# Editing a minibinder against ZapA

A glutamine stands out in this site on the cell division protein ZapA from Bacillota: it is a polar side chain on a helix rich in leucine, isoleucine and methionine. A 63-residue minibinder lies along that helix and reaches across to a neighbouring strand. All structures and binding outcomes here are computed rather than measured.

Target sequence: MERNSTDVIIEDKVYKISTDQDASYVRELAEYINEKMELLHRQSAYSKQANAFRQIILLMNMADDYCRMKQQAEEATRKYEQQEAEFYNMKREMVNMQMTIASLKKQLQEKPKTQAVCPYLQSLAKEAEAKNTQTAQASQEKKQYPPYGSFANSAAAHKKK

Starting binder: SLPRSVKILLLTLLYIFQGADGDVDSPESRATIRLAMRILGASEDDARVARREFEEGRLSLPN

The glutamine is target Q55. From the binder's first helix, Q18 and D21 hydrogen-bond to it, while L10, L14 and F17 meet the surrounding nonpolar surface. The binder's second helix covers target A52, I56 and M60, and its tail runs past target I17, T19 and Y25.

Each step edits the best design so far, called the reference, and is judged against it. The starting binder is the first reference.

## Step 1: A20V and A36W

With A20V and A36W introduced, the binder's predicted affinity for the target falls. In the reference, binder A20 rests against target Y15, and A36, on the second helix, grazes target I56 and L59. The variant cannot be placed reliably. Crowding is plausible, since both side chains grow, but either edit could be responsible. Both are discarded.

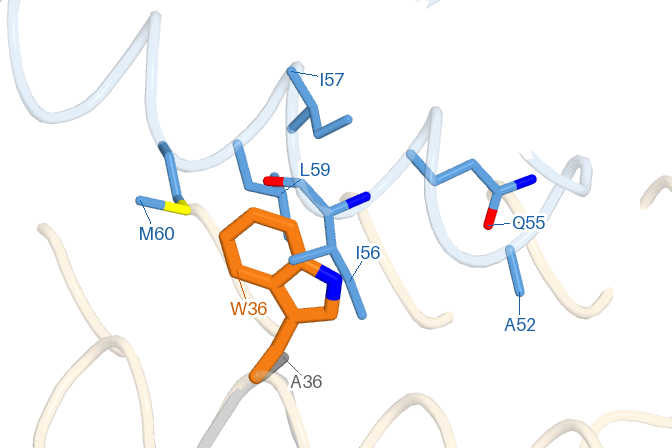
A36W, with the variant laid onto the reference pose, shows the old side chain in gray, the new in orange, and target residues including I56, L59 and M60 in blue. Throughout, dashed lines are the polar contacts of just the one model drawn; the text counts only contacts that most of the models share.

## Step 2: I16M and L61F

Consider I16M with L61F. Relative to the reference, predicted affinity is greatly raised. Binder I16 only brushes target Y15, whereas the longer, flexible methionine lies against Y15 and I17. In the tail, L61 meets target Y25, while phenylalanine also reaches T19, Q21 and L29. Binder R58 additionally settles against target R3.

Both edits appear to bury more nonpolar surface, so neither can be credited alone. The pair is carried forward.

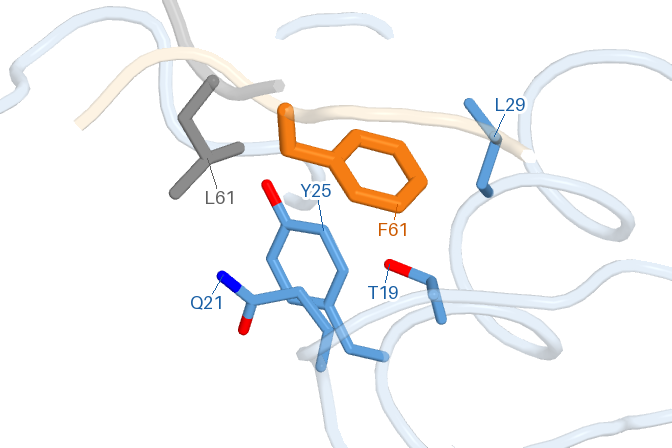
L61F is shown with target T19, Q21, Y25 and L29.

## Step 3: D21V

Versus the reference, D21V is predicted to bind far worse. Binder D21 forms a salt bridge with target K13 and hydrogen bonds with N51 and Q55, linking the strand to the helix. Valine's side chain can do neither, which probably explains why no dependable binding arrangement emerges. D21 stays.

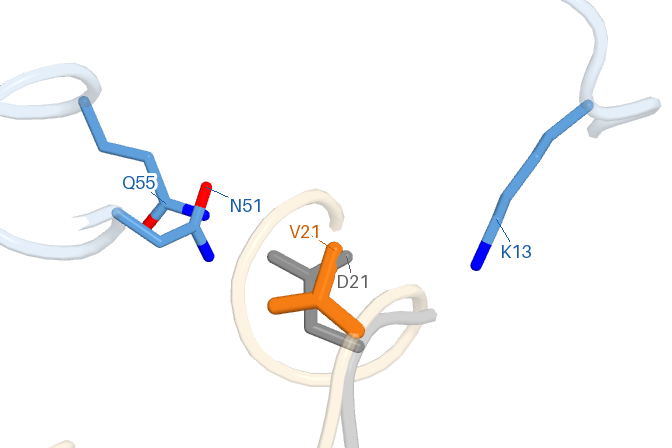
D21V is shown with target K13, N51 and Q55.

## Step 4: L35F

With L35F introduced, computed affinity holds about steady. Leucine and phenylalanine both lean on target I56 from the second helix, so the larger ring finds no new partner. Elsewhere, binder R58 loses its packing against target R3. The reference keeps L35.

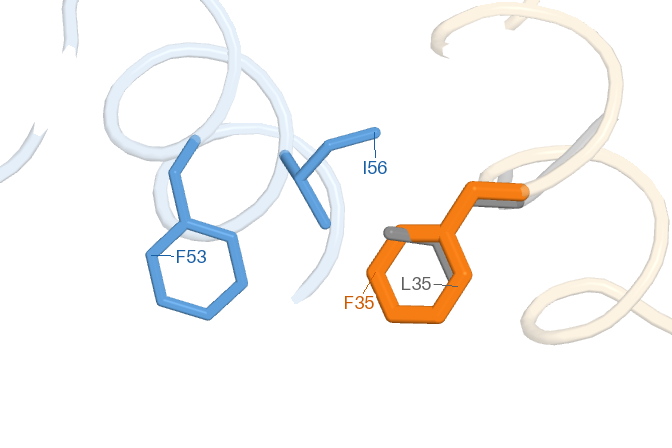
L35F appears beside target F53 and I56.

## Step 5: R58Y

Consider R58Y. Relative to the reference, modelled affinity is raised. In the tail, binder R58 holds a positive charge close to the positive target R3. Tyrosine keeps the contact with R3, adds T19 and D20, and hydrogen-bonds to D20. Nearby, binder G57 gains a backbone hydrogen bond to target S18, and F61 reaches target V26.

Relief of repulsion and a better-seated tail may both contribute. Y58 joins the reference.

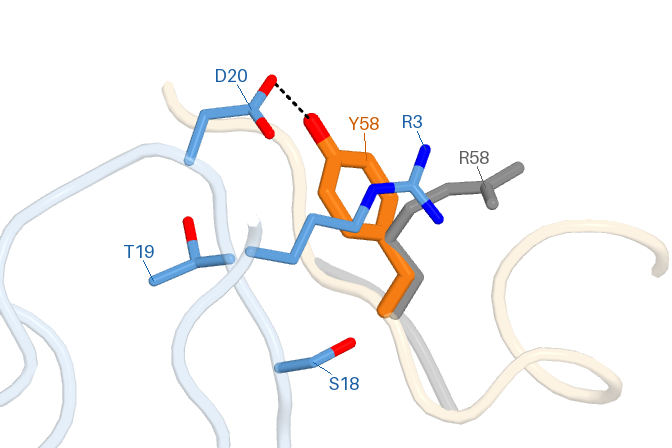
R58Y is shown among target R3, S18, T19 and D20.

## Step 6: P3I and F61N

Versus the reference, P3I with F61N is expected to bind far worse. Binder P3, just ahead of the first helix, rests on target Y66, while F61 nestles among target T19, Q21, Y25, V26 and L29. The variant has no trustworthy placement. Small, polar asparagine seems a poor substitute for that ring, though losing the proline may also matter. Neither edit is kept.

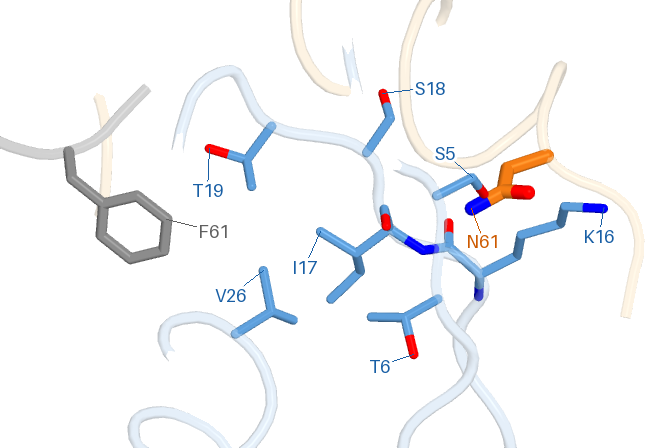
F61N, with the variant laid onto the reference pose, is shown with target residues including I17, S18, T19 and V26.

## Step 7: M16V and A20Q

With M16V and A20Q introduced, predicted affinity falls sharply. Both positions face the target's strand: binder M16 covers Y15 and I17, while A20 touches Y15 and makes a backbone hydrogen bond to K13. Valine may be too short or glutamine too bulky, but the modelled complex is too uncertain to say. The reference is unchanged.

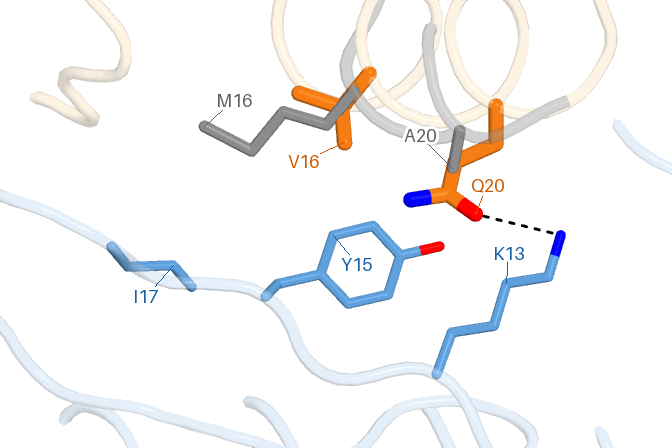
M16V and A20Q appear with target K13, Y15 and I17.

## Step 8: F61Y

Consider F61Y. Relative to the reference, computed affinity is lowered. Tyrosine retains contact with target Q21 and Y25 but loses T19, V26 and L29. The only chemical addition is a hydroxyl, which is costly to bury without a partner and may push the ring away from the nonpolar V26 and L29. F61 stays.

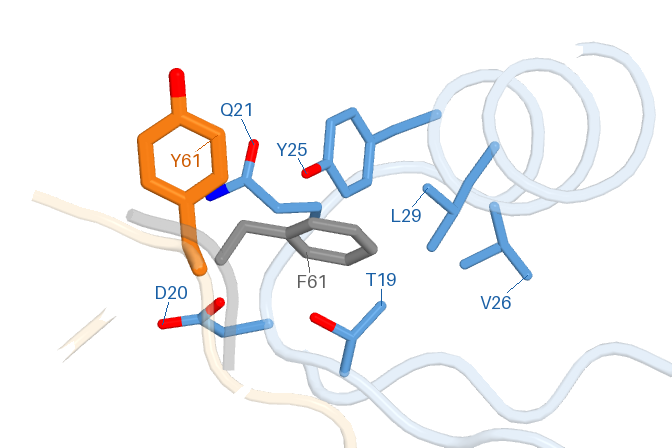
F61Y is shown with target T19, D20, Q21, Y25, V26 and L29.

## Step 9: F17N and Q18I

Versus the reference, F17N with Q18I is predicted to bind far worse. Binder F17 sits among target I10, Y15, I33, Q55 and L58, and Q18 hydrogen-bonds to target Q55. The edits put a polar group in a mostly oily pocket and an oily group beside a polar partner. Either mismatch could explain why the variant finds no convincing fit. Both are dropped.

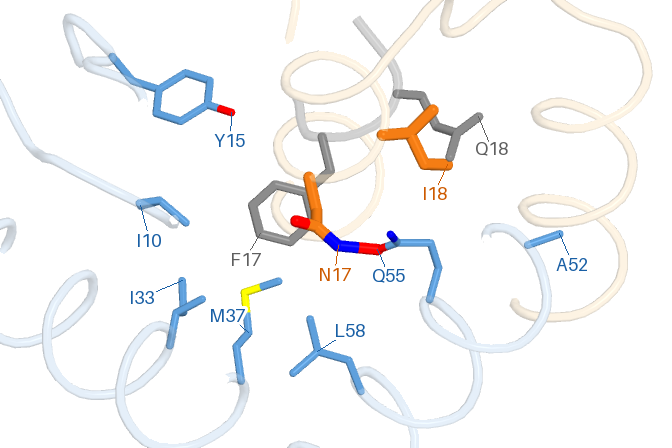
F17N and Q18I are shown with target residues including I10, Y15, I33, Q55 and L58.

## Step 10: L35K

With L35K introduced, modelled affinity is essentially unchanged. In the current reference, binder L35 lies against target F53, whereas lysine only skims F53 and I56. Tolerance of a charge here, as of a ring earlier, suggests a partly exposed position at the rim. L35 is retained.

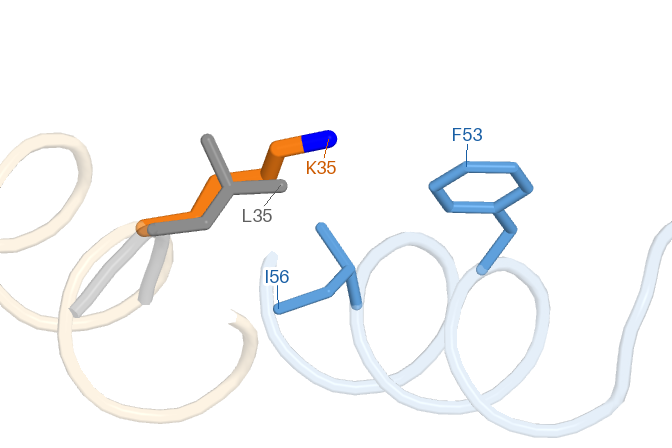
L35K appears beside target F53 and I56.

## Step 11: Y58D and F61W

Consider Y58D with F61W. Relative to the reference, predicted affinity is greatly lowered, and the binder's position becomes uncertain. Aspartate removes the ring that lies against target R3, T19 and D20, and its charge could repel D20 even while attracting R3. Tryptophan may overfill the space by target Y25, V26 and L29. These effects cannot be separated, and neither edit is adopted.

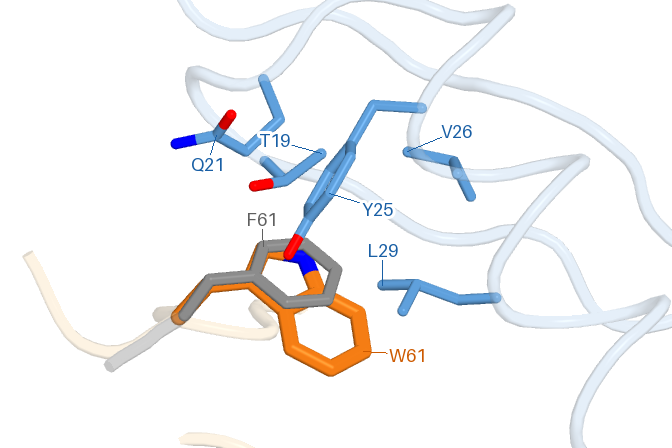
F61W is shown with target T19, Q21, Y25, V26 and L29.

## Step 12: Q18R

Versus the reference, Q18R is predicted to bind better. Arginine hydrogen-bonds to target Q55, just as glutamine does. On the binder's second helix, E28 replaces T32 as the contact with target A52. A longer, flexible donor may reach Q55 more comfortably, but the contacts do not clearly explain the gain. R18 enters the reference.

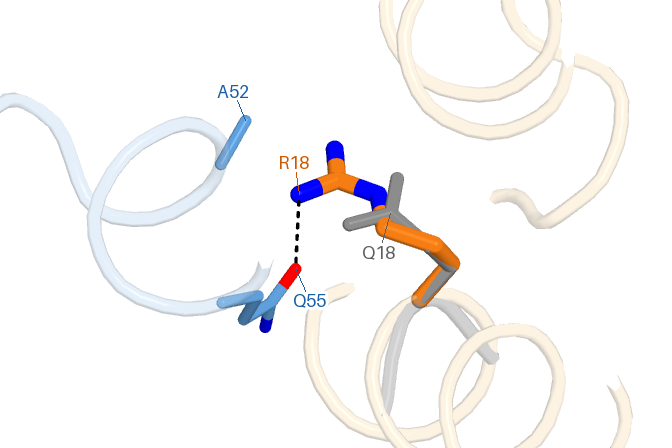
Q18R is shown with target A52 and Q55.

## Step 13: R18P

With R18P introduced, expected affinity drops steeply, and no reliable complex emerges. Proline cannot donate the hydrogen bond to target Q55. It also lacks the backbone amide hydrogen that helices depend on, so it may distort the segment carrying binder F17 and D21. R18 stays.

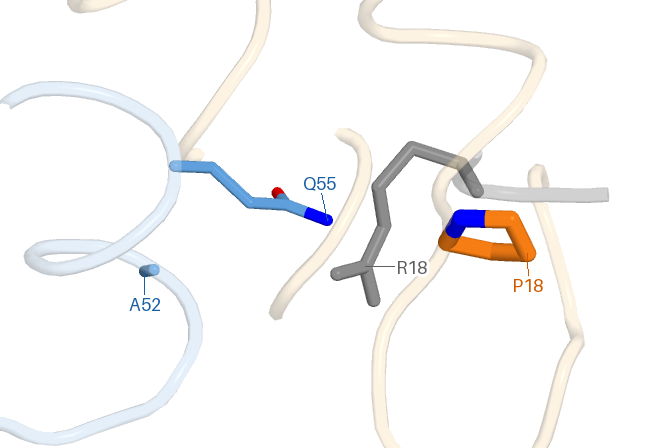
R18P is shown with target A52 and Q55.

## Step 14: N63T

Consider N63T. Relative to the reference, predicted affinity is neither appreciably raised nor lowered. N63, at the binder's C-terminus, only brushes target Q21, and threonine makes no lasting contact. There seems to be little to lose here. The reference keeps N63.

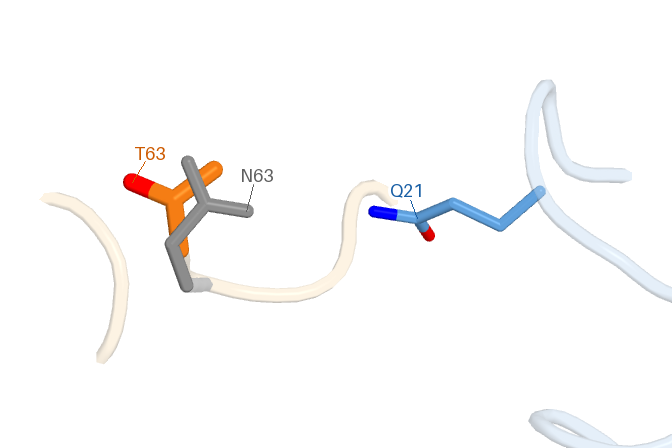
N63T appears with target Q21.

## Step 15: R18L

Versus the reference, R18L is computed to bind far worse. Leucine gives up the hydrogen bond to target Q55 and finds no stable partner. Binder D21 also loses its bond to Q55, while binder L2 and E28 part from target A63 and A52. New contacts, from binder L40 to target L59 and Y58 to target S18, apparently fail to compensate.

Because leucine suits helices well, this points to the polar network more directly than proline does. The edit is rejected.

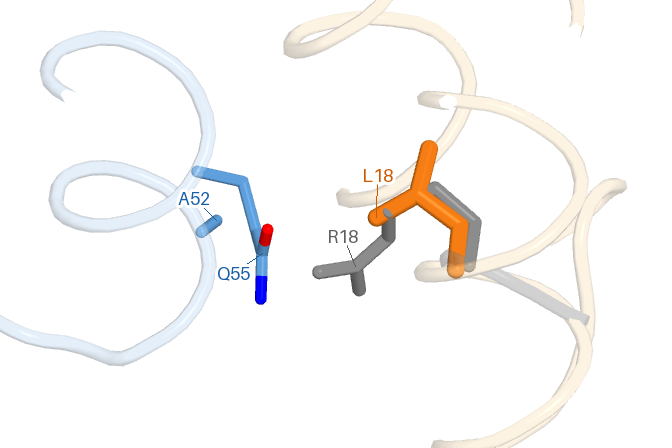
R18L is shown with target A52 and Q55.

## Step 16: E28Y

With E28Y introduced, predicted affinity stays about level. Both side chains lie against target A52, although the variant loses the contact between binder L35 and target I56. An alanine methyl offers neither charge nor hydrogen bonding, which may explain the indifference. E28 remains.

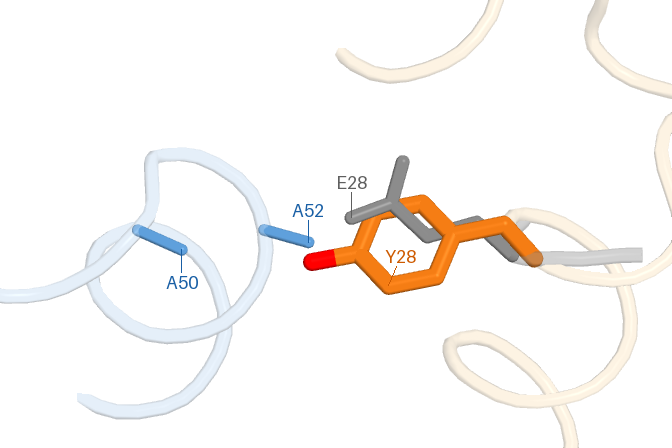
E28Y appears beside target A50 and A52.

## Step 17: A36I

Consider A36I. Relative to the reference, modelled affinity is much the same. Isoleucine presses against target I56 and L59, which alanine scarcely reaches, and binder L14 gains contact with target Q55. The contacts do not explain why this brings no benefit. The reference keeps A36.

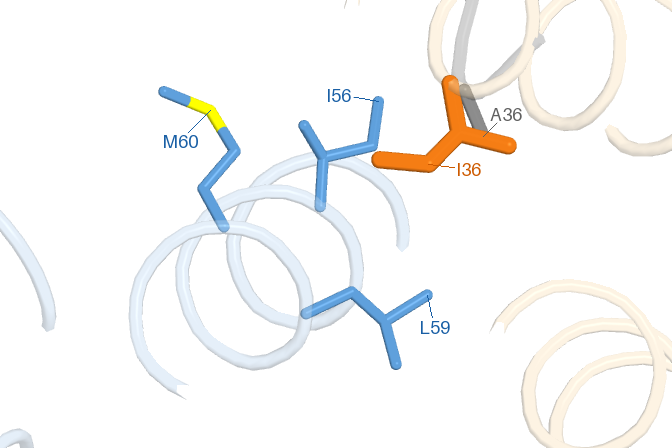
A36I is shown with target I56, L59 and M60.

## The resulting design

The best design is the reference from step 12, carrying I16M, Q18R, R58Y and L61F. It is predicted to bind far better than the start, with a confidently modelled interface.

Final binder: SLPRSVKILLLTLLYMFRGADGDVDSPESRATIRLAMRILGASEDDARVARREFEEGYLSFPN

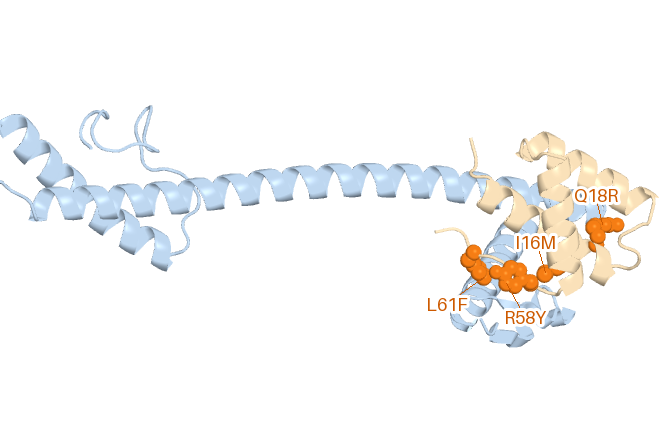
The whole final complex shows the target in pale blue and the binder in pale orange, with side chains that differ from the start as orange spheres.

## What ZapA wants from a binder

The predictions favor a first helix that combines nonpolar packing with well-placed polar groups. Binder F17 fills the pocket by target I10, Y15, I33 and L58, flanked by a long M16 and a small A20, although these positions are tested only in paired edits. Single edits support aspartate at 21, facing target K13, N51 and Q55, and a hydrogen-bond donor at 18, with arginine ahead of glutamine. Nonpolar replacements at either position are strongly disfavored.

In the tail, the predictions favor tyrosine at 58 over a positive charge beside target R3, and phenylalanine at 61 against target Y25, V26 and L29. Even an added hydroxyl at 61 is best avoided, and the pairs containing asparagine or tryptophan there fare much worse.

Binder positions 28, 35 and 63 tolerate the replacements tried without predicted gain. Position 36 accepts isoleucine, while tryptophan there remains suspect. Extra contact alone is not enough: the predictions favor preserving the polar network around target Q55 while fitting the nonpolar surfaces around it closely.